The target is a lipocalin-like domain-containing protein from Bacteroidota.

Target sequence: MDMKRFIYLMIIAFFILSCNEDEARPPFDNQEFYENHQAANWTKVSAKEHLQGKWQLTHTYCCPMSPNTGWASIEEGYFLLEFKGDSVKVFTNNSLDQTQYWEFDERYERSLYLETEAPISNTFGTIYFSEDYMLFNGSPSDGADNYFQKVE

Starting antibody Fv, with heavy (H:) and light (L:) chains each numbered sequentially: VH: EVKLVESGGGLVKPGGSLKLSCAASGFDFDIRSMSWVRQTPEKRLEWVVSIRVDGTPSYLDSVKGRFTVSRDNARNILYLQMTSLRSEDTAMYFCARTFGAFRSRGYRIDVWGAGTSVTVSS VL: DVLMTQTPLSLPVSLGDQASISCRSSQTLLDSYGRTYLDWFLQKPGQSPKLLIYKVSNRASGVPDRFSGSGSGTDFTLKISRVEAEDLGVYYCFQNSYLPPTFGGGTKLEIK

Predicted starting complex, target first:
């Protein structure tokens, strides 16, 4: 990301008036998030049923090893996933970008990953659920943490 | 129910050509990779070619340059154009639905068709 | 290419017996991401192959729990705890960790 664009985005987030550190975060803390995920005891079957529908990217935390690590709130319509059965549609700026077949890859200790034939932005890392939020936890691999909210 | 129905097999002389078709139904064909797998008279199975959703193929070395895979996503048909056929190409040819995750180097086969027979003989 | 060797070539059993089929690869099937793509298919008489087991030990949908897969590295085993008449046919192992993906030569399960 270009430094001028990064600085400009930070200024816009601040200027859009309700932007402070607390508003750039999801409406729960990370400990509560992970506790809710563990308590639900997700399986591939129950997770697949829960995943159905539309999920809008709302927050990111980027990135380990970045000089500008921090939370950002994402505007509505920027990035949305629609899961319907075994397909996932990716919308960017309210425009359909791609449709793919998807599966869960279940790893040791029932950790779940999204598998597709081509990479999909913002979907790397372990999947966690808390209420109507979903996290793709990319930070252990030096990526972003991407938080989605279910909208349908 | 998922169905894969092959056609176009037959008897052909060495050096000849044949075009196989596979009609797919019961799933969203245009988001799935597809493959051809053959079974020799000795019952050995051999992967022949896979084609990704975007049309990118991967061929067995021994058929590269002689076989061409293609797909018609509007009609849900997978094709295999075979040319310069040899006696060792004699086999039952199966259409197959596959999945190759972007970090995988291979293709998992989850559905097979009934097959169509190709005999290359003088 | 990865060579897949199955033993035995033919396995006669009585109904209710346990059956064990071996598959050995010429190189490790463990990939750089720690995954092993070793699958098992059953081809019943007069039918096309059907997926039984994927990624070493995962049963495909509708496959009875009397089928189990195990192994690692280069050595893999398919076990049937109690053979039933519907289990007749040829079993193939298949690696899809490396191009070209390759099949074993097959093991024919037959009832005595």
């Amino acid at each position: 990301m270009d430094m001028k664009r990064f600085i400009y985005l930070m200024i816009i987030a601040f200027f859009i008036l309700s932007c402070n550190e607390d508003e750039a975060r999801p409406p729960f803390d990370n400990q509560e998030f992970y506790e809710n995920h563990q308590a639900a005891n997700w399986t591939k079957v129950s997770a697949k049923e829960h995943l159905q529908g539309k999920w809008q990217l709302t927050h990111t935390y980027c990135c380990p090893m970045s000089p500008n690590t921090g939370w950002a709130s994402i505007e509505e319509g920027y990035f949305l996933l629609e899961f319907k059965g075994d397909s996932v549609k990716v919308f960017t700026n309210n425009s359909l970008d791609q449709t793919q077949y998807w599966e869960f890859d279940e790893r040791y200790e029932r950790s779940l990953y999204l598998e597709t034939e081509a990479p999909i932005s913002n979907t790397f890392g372990t999947i966690y659920f808390s209420e109507d939020y979903m996290l793709f936890n990319g930070s252990p691999s030096d990526g972003a943490d991407n938080y989605f909210q279910k909208v349908e | 129910e998922v169905k894969l129905v092959e056609s176009g097999g037959g008897l052909v002389k060495p050096g000849g050509s044949l075009k196989l078709s596979c009609a797919a139904s019961g799933f969203d064909f245009d988001i799935r990779s597809m493959s051809w797998v053959r079974q020799t008279p000795e019952k050995r199975l051999e992967w022949v070619v896979s084609i990704r959703v975007d049309g990118t193929p991967s061929y067995l070395d021994s058929v590269k340059g002689r076989f061409t895979v293609s797909r018609d996503n509007a009609r849900n048909i997978l094709y295999l154009q075979m040319t310069s056929l040899r006696s060792e190409d004699t086999a039952m040819y199966f259409c197959a639905r596959t999945f190759g995750a972007f970090r995988s180097r291979g293709y998992r086969i989850d559905v097979w068709g009934a097959g169509t027979s190709v005999t290359v003989s003088s | 290419d990865v060579l897949m060797t199955q033993t035995p070539l033919s396995l006669p059993v009585s109904l209710g017996d346990q059956a064990s089929i071996s598959c050995r690869s010429s190189q490790t099937l463990l990939d750089s991401y720690g995954r092993t793509y070793l699958d098992w298919f059953l081809q019943k008489p007069g039918q096309s192959p059907k997926l039984l087991i994927y990624k070493v030990s995962n049963r495909a949908s509708g496959v009875p729990d009397r089928f189990s897969g195990s192994g690692s590295g280069t050595d893999f085993t398919l076990k049937i705890s109690r053979v039933e008449a519907e289990d007749l046919g040829v079993y193939y192992c298949f690696q899809n960790s490396y191009l070209p993906p390759t099949f074993g030569g097959g093991t024919k399960l037959e009832i005595k």

Nothing here is measured in a laboratory: every structure and outcome is a computed prediction.

The first design applies H:I31F, H:R32V, H:F99N and H:G100R to the template, the best design so far, and is predicted to be a large setback. It cannot be placed reliably on the target. In the template, H:Ile31 of CDR-H1 lies against the target's Ser87, Thr99, Gln100 and Tyr101 (target residues carry no prefix), and H:Arg32 also meets Tyr101. In CDR-H3, H:Phe99 covers Tyr101, Glu103, Glu115, Thr116 and Glu117, while the H:Gly100 backbone hydrogen-bonds to Glu117. Any of these edits could be responsible.

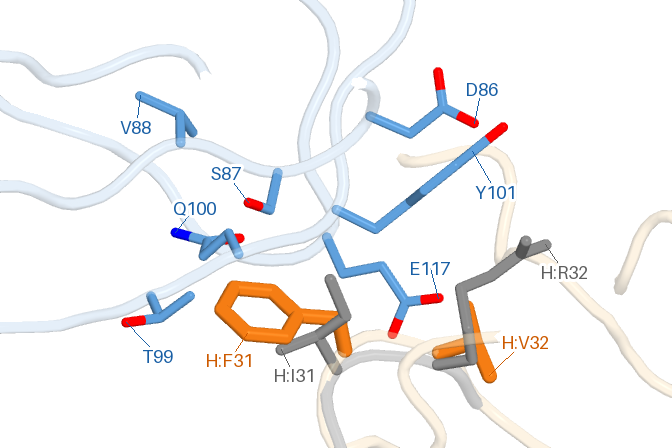
H:I31F and H:R32V overlaid on the template pose near Ser87, Gln100 and Tyr101, with old side chains gray, new ones orange and target residues blue. Only one of the repeated predictions is pictured each time, with dashes for its possible hydrogen bonds; the description keeps to bonds found in a majority of the models.

Combining H:F102L with H:R108Y seems to hurt badly in the prediction, leaving the binding mode uncertain. Both positions are in CDR-H3. H:Phe102 makes a backbone-to-backbone hydrogen bond with Thr116 and rests on the loop residues Ala118, Pro119 and Phe124, where leucine would offer a smaller surface. H:Arg108 forms a salt bridge with Glu103 that neutral tyrosine cannot reproduce.

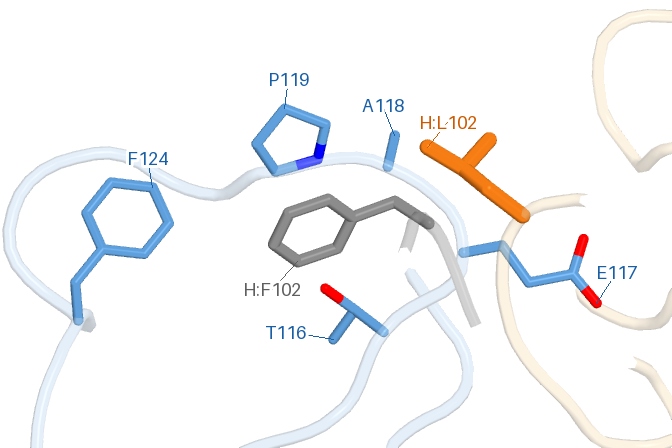
H:F102L overlaid on the template pose beside Ala118, Pro119 and Phe124.

Modelling H:S33N with L:R35Q suggests far poorer binding to the target. The asparagine in CDR-H1 keeps the hydrogen bonding that serine made to Glu117 and adds to it. In CDR-L1, however, L:Arg35 formed salt bridges with Asp105 and Glu115, despite the nearby positive Arg107, whereas glutamine only grazes Asp105 and Arg107. The lost charge is the likelier cause, although it is not tested alone.

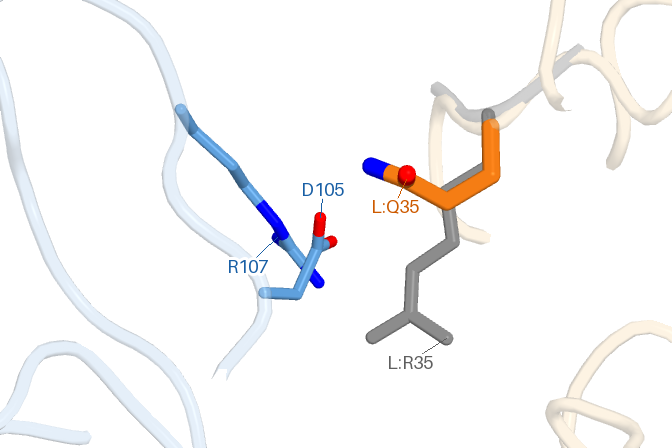
L:R35Q near Asp105 and Arg107, with the template overlaid on the new pose.

The variant carrying H:R32K, H:F99L, H:G100S and L:R35Y is expected to bind much less tightly than the template. No dependable complex emerges. Lysine preserves the charge beside Tyr101, and serine retains a backbone that could reach Glu117. Leucine removes the ring of H:Phe99, however, and tyrosine removes the charge facing Asp105 and Glu115, so two separate contacts may suffer.

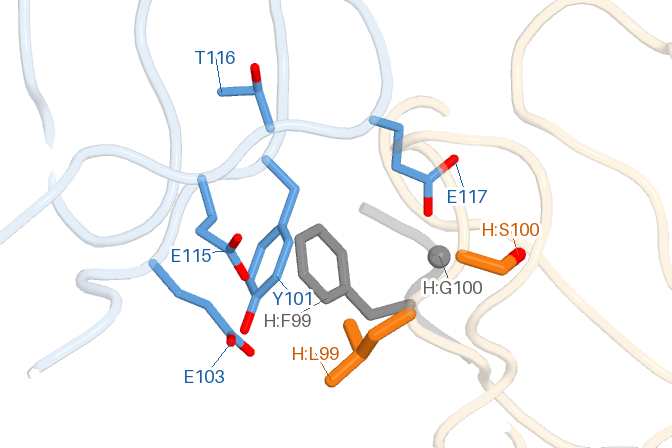
H:F99L and H:G100S overlaid on the template pose near Tyr101, Glu103 and Glu117.

For H:I31V with H:F99N, the prediction is a severe setback. The pose is again unresolved. Valine trims just one carbon from the side chain lying against Thr99 to Tyr101, while asparagine replaces a broad ring with a short polar amide. The second is the more drastic change, and plausibly the more costly.

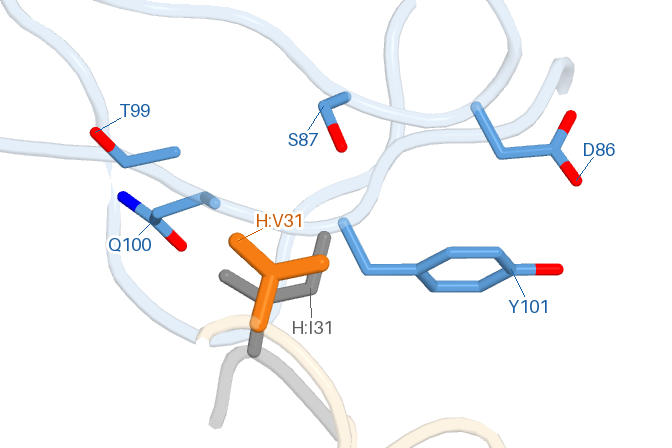
H:I31V beside Ser87, Thr99, Gln100 and Tyr101.

Together, H:I31F, H:F99H, H:G100Y and H:R108K appear to do heavy damage to predicted binding. With no trustworthy pose, only the chemistry can be compared. Phenylalanine adds bulk against the strands, tyrosine adds it beside Glu117, and histidine is smaller and more polar than H:Phe99. Lysine could still pair with Glu103, but keeping that charge is not enough in this combination.

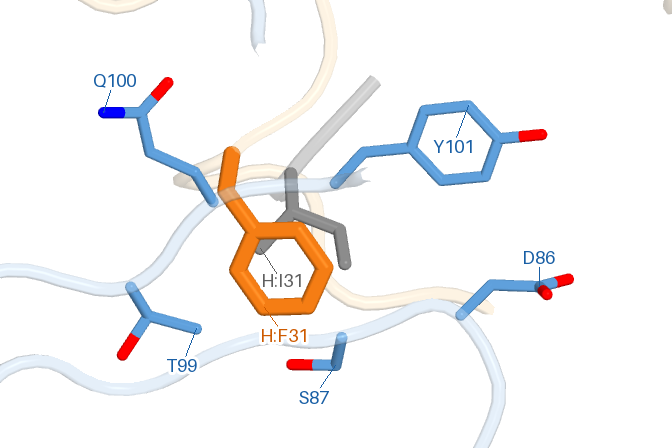
H:I31F beside Ser87, Thr99, Gln100 and Tyr101.

The computation for H:S58D with H:G100H points to better binding, and this design becomes the template. Position H:58, in CDR-H2, has no stable contact before or after, and H:His100 keeps the backbone hydrogen bond to Glu117. Elsewhere, the H:Ser33 backbone gains a bond to Glu117, and L:Lys55 of CDR-L2 adds a salt bridge with Glu115 to its existing one with Asp105. H:Ile31 leaves Ser87, and L:Arg35 loses Asp105. Replacing a flexible glycine may steady CDR-H3, but the two edits cannot be separated.

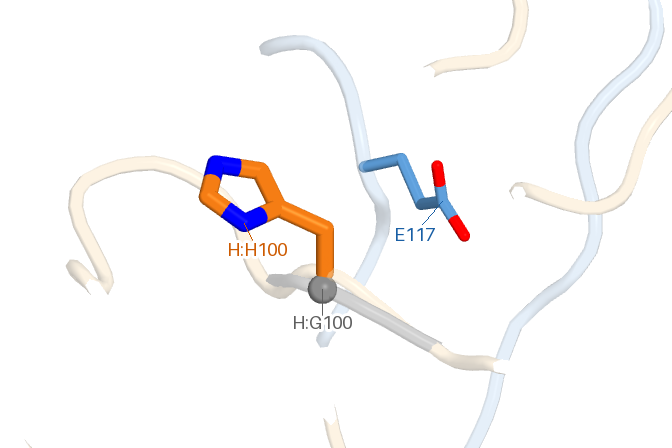
H:G100H next to Glu117.

With H:T98L, H:H100G, H:A101P and L:L99D, the complex is predicted to be far weaker than the template's. Its arrangement cannot be established. In the template, H:Thr98 brushes Glu117, H:His100 bonds to it through the backbone, H:Ala101 lies against Glu115, and L:Leu99 of CDR-L3 has no lasting contact. Three edits in a short stretch could reshape CDR-H3, but the contacts single out none.

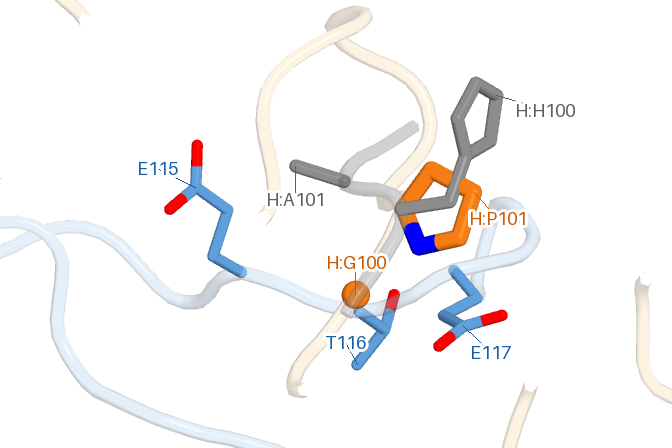
H:A101P and H:H100G overlaid on the template pose near Glu115, Thr116 and Glu117.

The predicted result of H:R32L, H:F102M, L:R35S and L:N58G is a major setback. This design also lacks a credible pose. Leucine alters the contact with Tyr101, and flexible methionine replaces the ring against Ala118 and Pro119. Serine cannot form a salt bridge with Glu115, and glycine removes the CDR-L2 asparagine that hydrogen-bonds to Lys44 on a target helix. The damage may be cumulative.

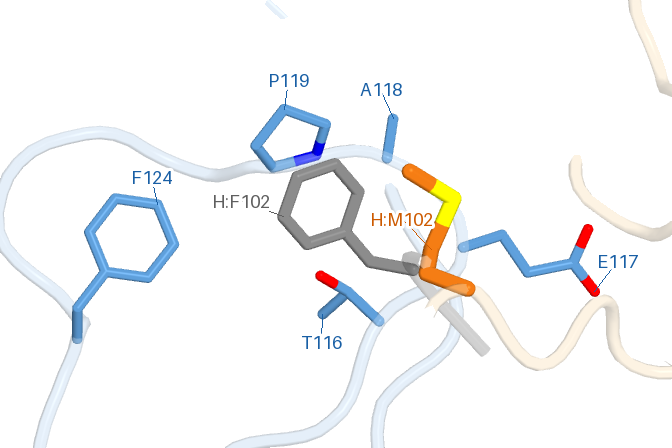
H:F102M overlaid on the template pose beside Thr116, Ala118 and Pro119.

Pairing H:T98D with H:R108H seems to hurt modelled binding greatly, and the antibody's placement becomes unclear. Aspartate puts a negative charge where threonine skimmed Glu117. Histidine, shorter than arginine and mostly neutral, is a poor salt-bridge partner for Glu103. Both edits would be expected to suit this acidic surface less well.

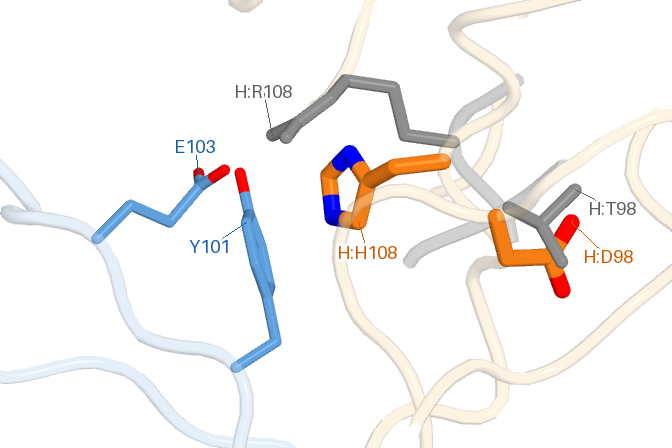
H:R108H and H:T98D overlaid on the template pose near Tyr101 and Glu103.

Modelling H:V53T, H:A101P, H:R105N and H:G106S indicates better binding, and all four pass into the new template. In CDR-H2, valine had only slight contact with Glu117, whereas H:Thr53 lies against it and hydrogen-bonds through its backbone. H:Pro101 keeps the contact with Glu115 and may stiffen the loop, so proline itself is tolerated here. Positions H:105 and H:106 remain without persistent contacts, and the framework residue L:Tyr54 gains a hydrogen bond to Lys44. The credit belongs to the set.

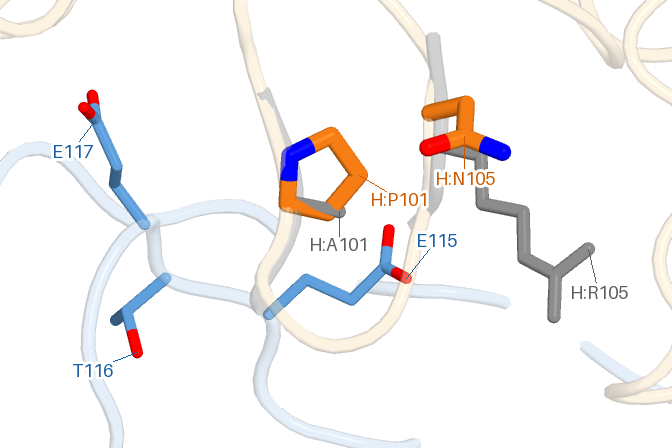
H:A101P and H:R105N, shown with Glu115, Thr116 and Glu117.

The H:I31F and L:Y33N variant is expected to bind less tightly than the template. Isoleucine lay against Thr99, Gln100 and Tyr101, but the larger phenylalanine meets Gln98 and Gln100. L:Asn33 in CDR-L1 just reaches Arg107, where tyrosine had no firm contact. H:Asp28 picks up Thr99, and H:Arg32 trades Tyr101 for a salt bridge with Glu117, while H:Phe102 loses Ala118 and L:Tyr54 loses Lys44. The ring may be pushing the antibody into a poorer fit.

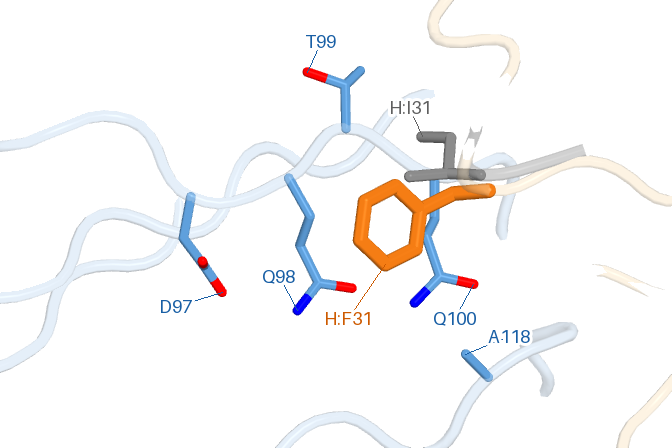
H:I31F near Gln98, Thr99 and Gln100, with the template overlaid on the new pose.

For H:F99K, L:Y37F, L:Y54R and L:K55L, the computed outcome is a large setback. H:Lys99 stays against Tyr101 and forms a salt bridge with Glu103, but gives up Glu115 and Thr116. L:Phe37 loses tyrosine's faint contact with Glu115, and L:Leu55 exchanges the salt bridges with Asp105 and Glu115 for contact with Glu106. L:Arg54 leaves Lys44 to pair with Glu106, which H:Arg108 now also engages. L:Arg35 loses Glu115, and L:Asn58 loses Lys44. The new charge pairs apparently cannot make up for the weakened hold on Glu115 and its surroundings.

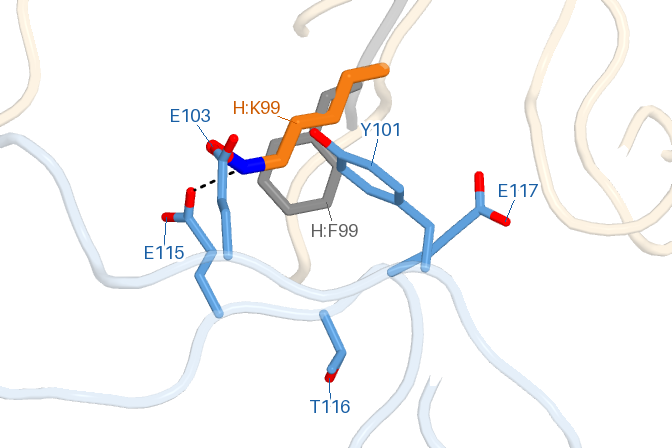
H:F99K among Tyr101, Glu103, Glu115 and Thr116.

Taken together, H:S33G, H:T53H, L:R35K and L:N58R seem to make little difference to predicted binding, and the template is kept. Position H:33 only skims Glu117 with either residue, and H:His53 keeps the backbone bond to Glu117 while adding another hydrogen bond. L:Lys35 pairs with both Asp105 and Glu115, suggesting that charge matters more there than arginine's shape. L:Arg58 bonds to the Glu106 backbone but brings a like charge near Lys44, which loses both its hydrogen bonds to the light chain. Gains and losses may cancel.

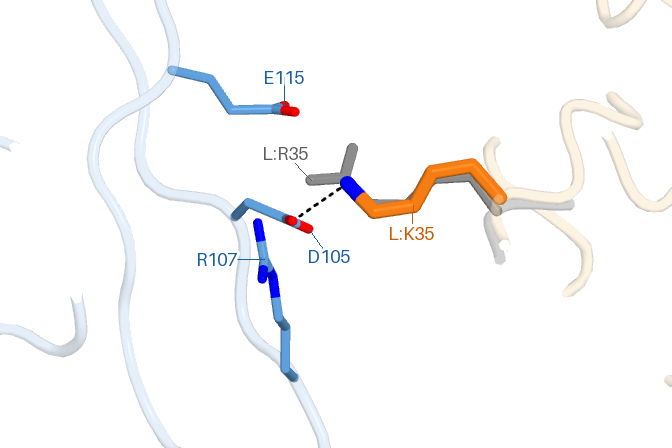
L:R35K with Asp105, Arg107 and Glu115.

Modelling H:F99Y, H:F102H, L:Y37F and L:K55V suggests poorer binding. H:Tyr99 keeps most of the phenylalanine's contacts, exchanging Thr116 for Glu117. H:His102 retains Thr116, Ala118 and Pro119 but loses Phe124 and the backbone bond to Glu117. Neither L:Phe37 nor L:Val55 holds the target, so the lysine's salt bridges disappear. The light chain gains contacts with Glu106 and Arg107 and releases Lys44. Retaining rings at H:99 and H:102 may limit the damage.

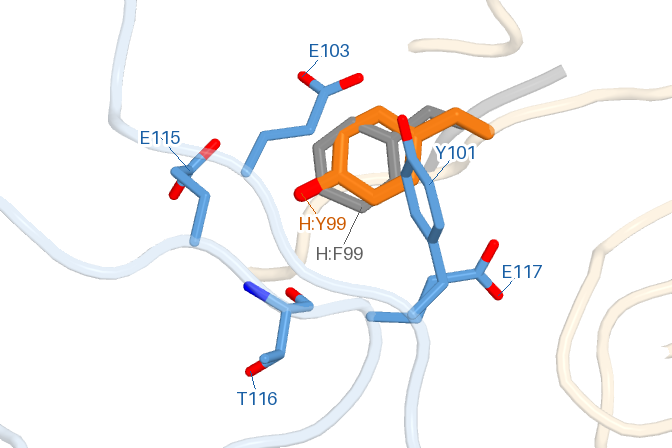
H:F99Y among Tyr101, Glu103, Glu115 and Glu117.

The design with H:F99H, H:F102T, H:R108N and L:R35D is predicted to bind far less tightly than the template, and yields no reliable complex. Both phenylalanines give way to smaller, more polar residues, asparagine removes the charge facing Glu103, and aspartate would place a negative charge beside Glu115. Each could plausibly weaken the interface.

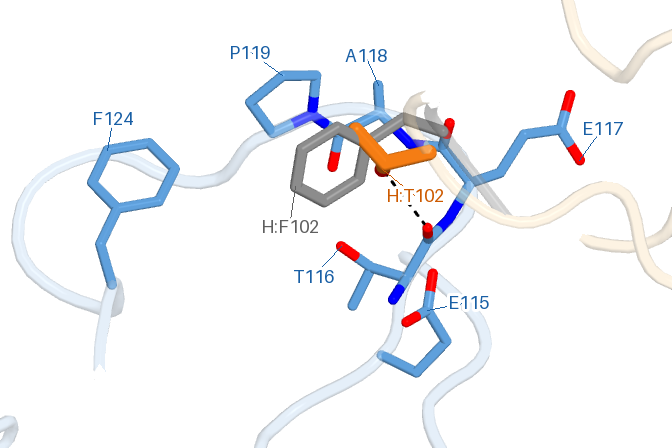
H:F102T beside Thr116, Ala118, Pro119 and Phe124.

The best design overall carries H:S58D and H:G100H together with H:V53T, H:A101P, H:R105N and H:G106S. It is predicted to bind far better than the starting antibody, and its interface is modelled with confidence.

Final sequence: VH: EVKLVESGGGLVKPGGSLKLSCAASGFDFDIRSMSWVRQTPEKRLEWVVSIRTDGTPDYLDSVKGRFTVSRDNARNILYLQMTSLRSEDTAMYFCARTFHPFRSNSYRIDVWGAGTSVTVSS VL: DVLMTQTPLSLPVSLGDQASISCRSSQTLLDSYGRTYLDWFLQKPGQSPKLLIYKVSNRASGVPDRFSGSGSGTDFTLKISRVEAEDLGVYYCFQNSYLPPTFGGGTKLEIK

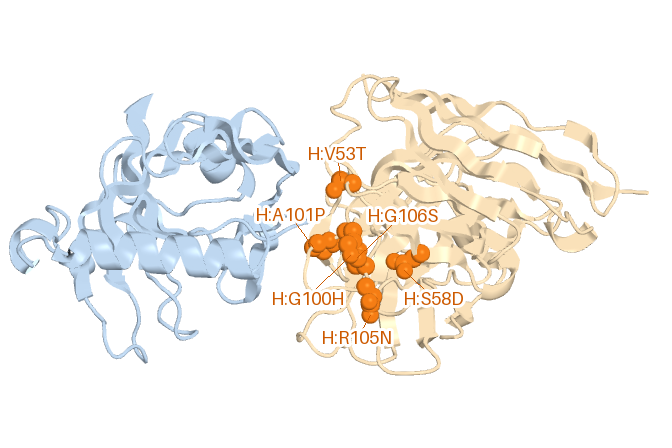
The whole final complex, with the target pale blue, the binder pale orange and the side chains that differ from the start as orange spheres.

Because the edits come in groups, the preferences at single positions are inferences. The predictions favor phenylalanine at H:99, spread across Tyr101, Glu103, Glu115 and Thr116, and at H:102, against Ala118, Pro119 and Phe124 with its backbone bonded to Thr116 and Glu117. They also favor positive side chains facing the acidic strands: arginine at H:108 for Glu103, lysine at L:55 for Asp105 and Glu115, and arginine or lysine at L:35. Every design that replaces either phenylalanine or removes one of these charges fares worse.

Around this core, the predictions favor isoleucine at H:31 and arginine at H:32 against Tyr101, a polar residue at H:53 engaging Glu117, and histidine and proline at H:100 and H:101. The hydrogen bonds from L:Tyr54 and L:Asn58 to Lys44 appear more dispensable. They argue against a bulky ring at H:31, acidic residues facing the target's glutamates, and giving up the contacts with Glu115 for new ones at Glu106.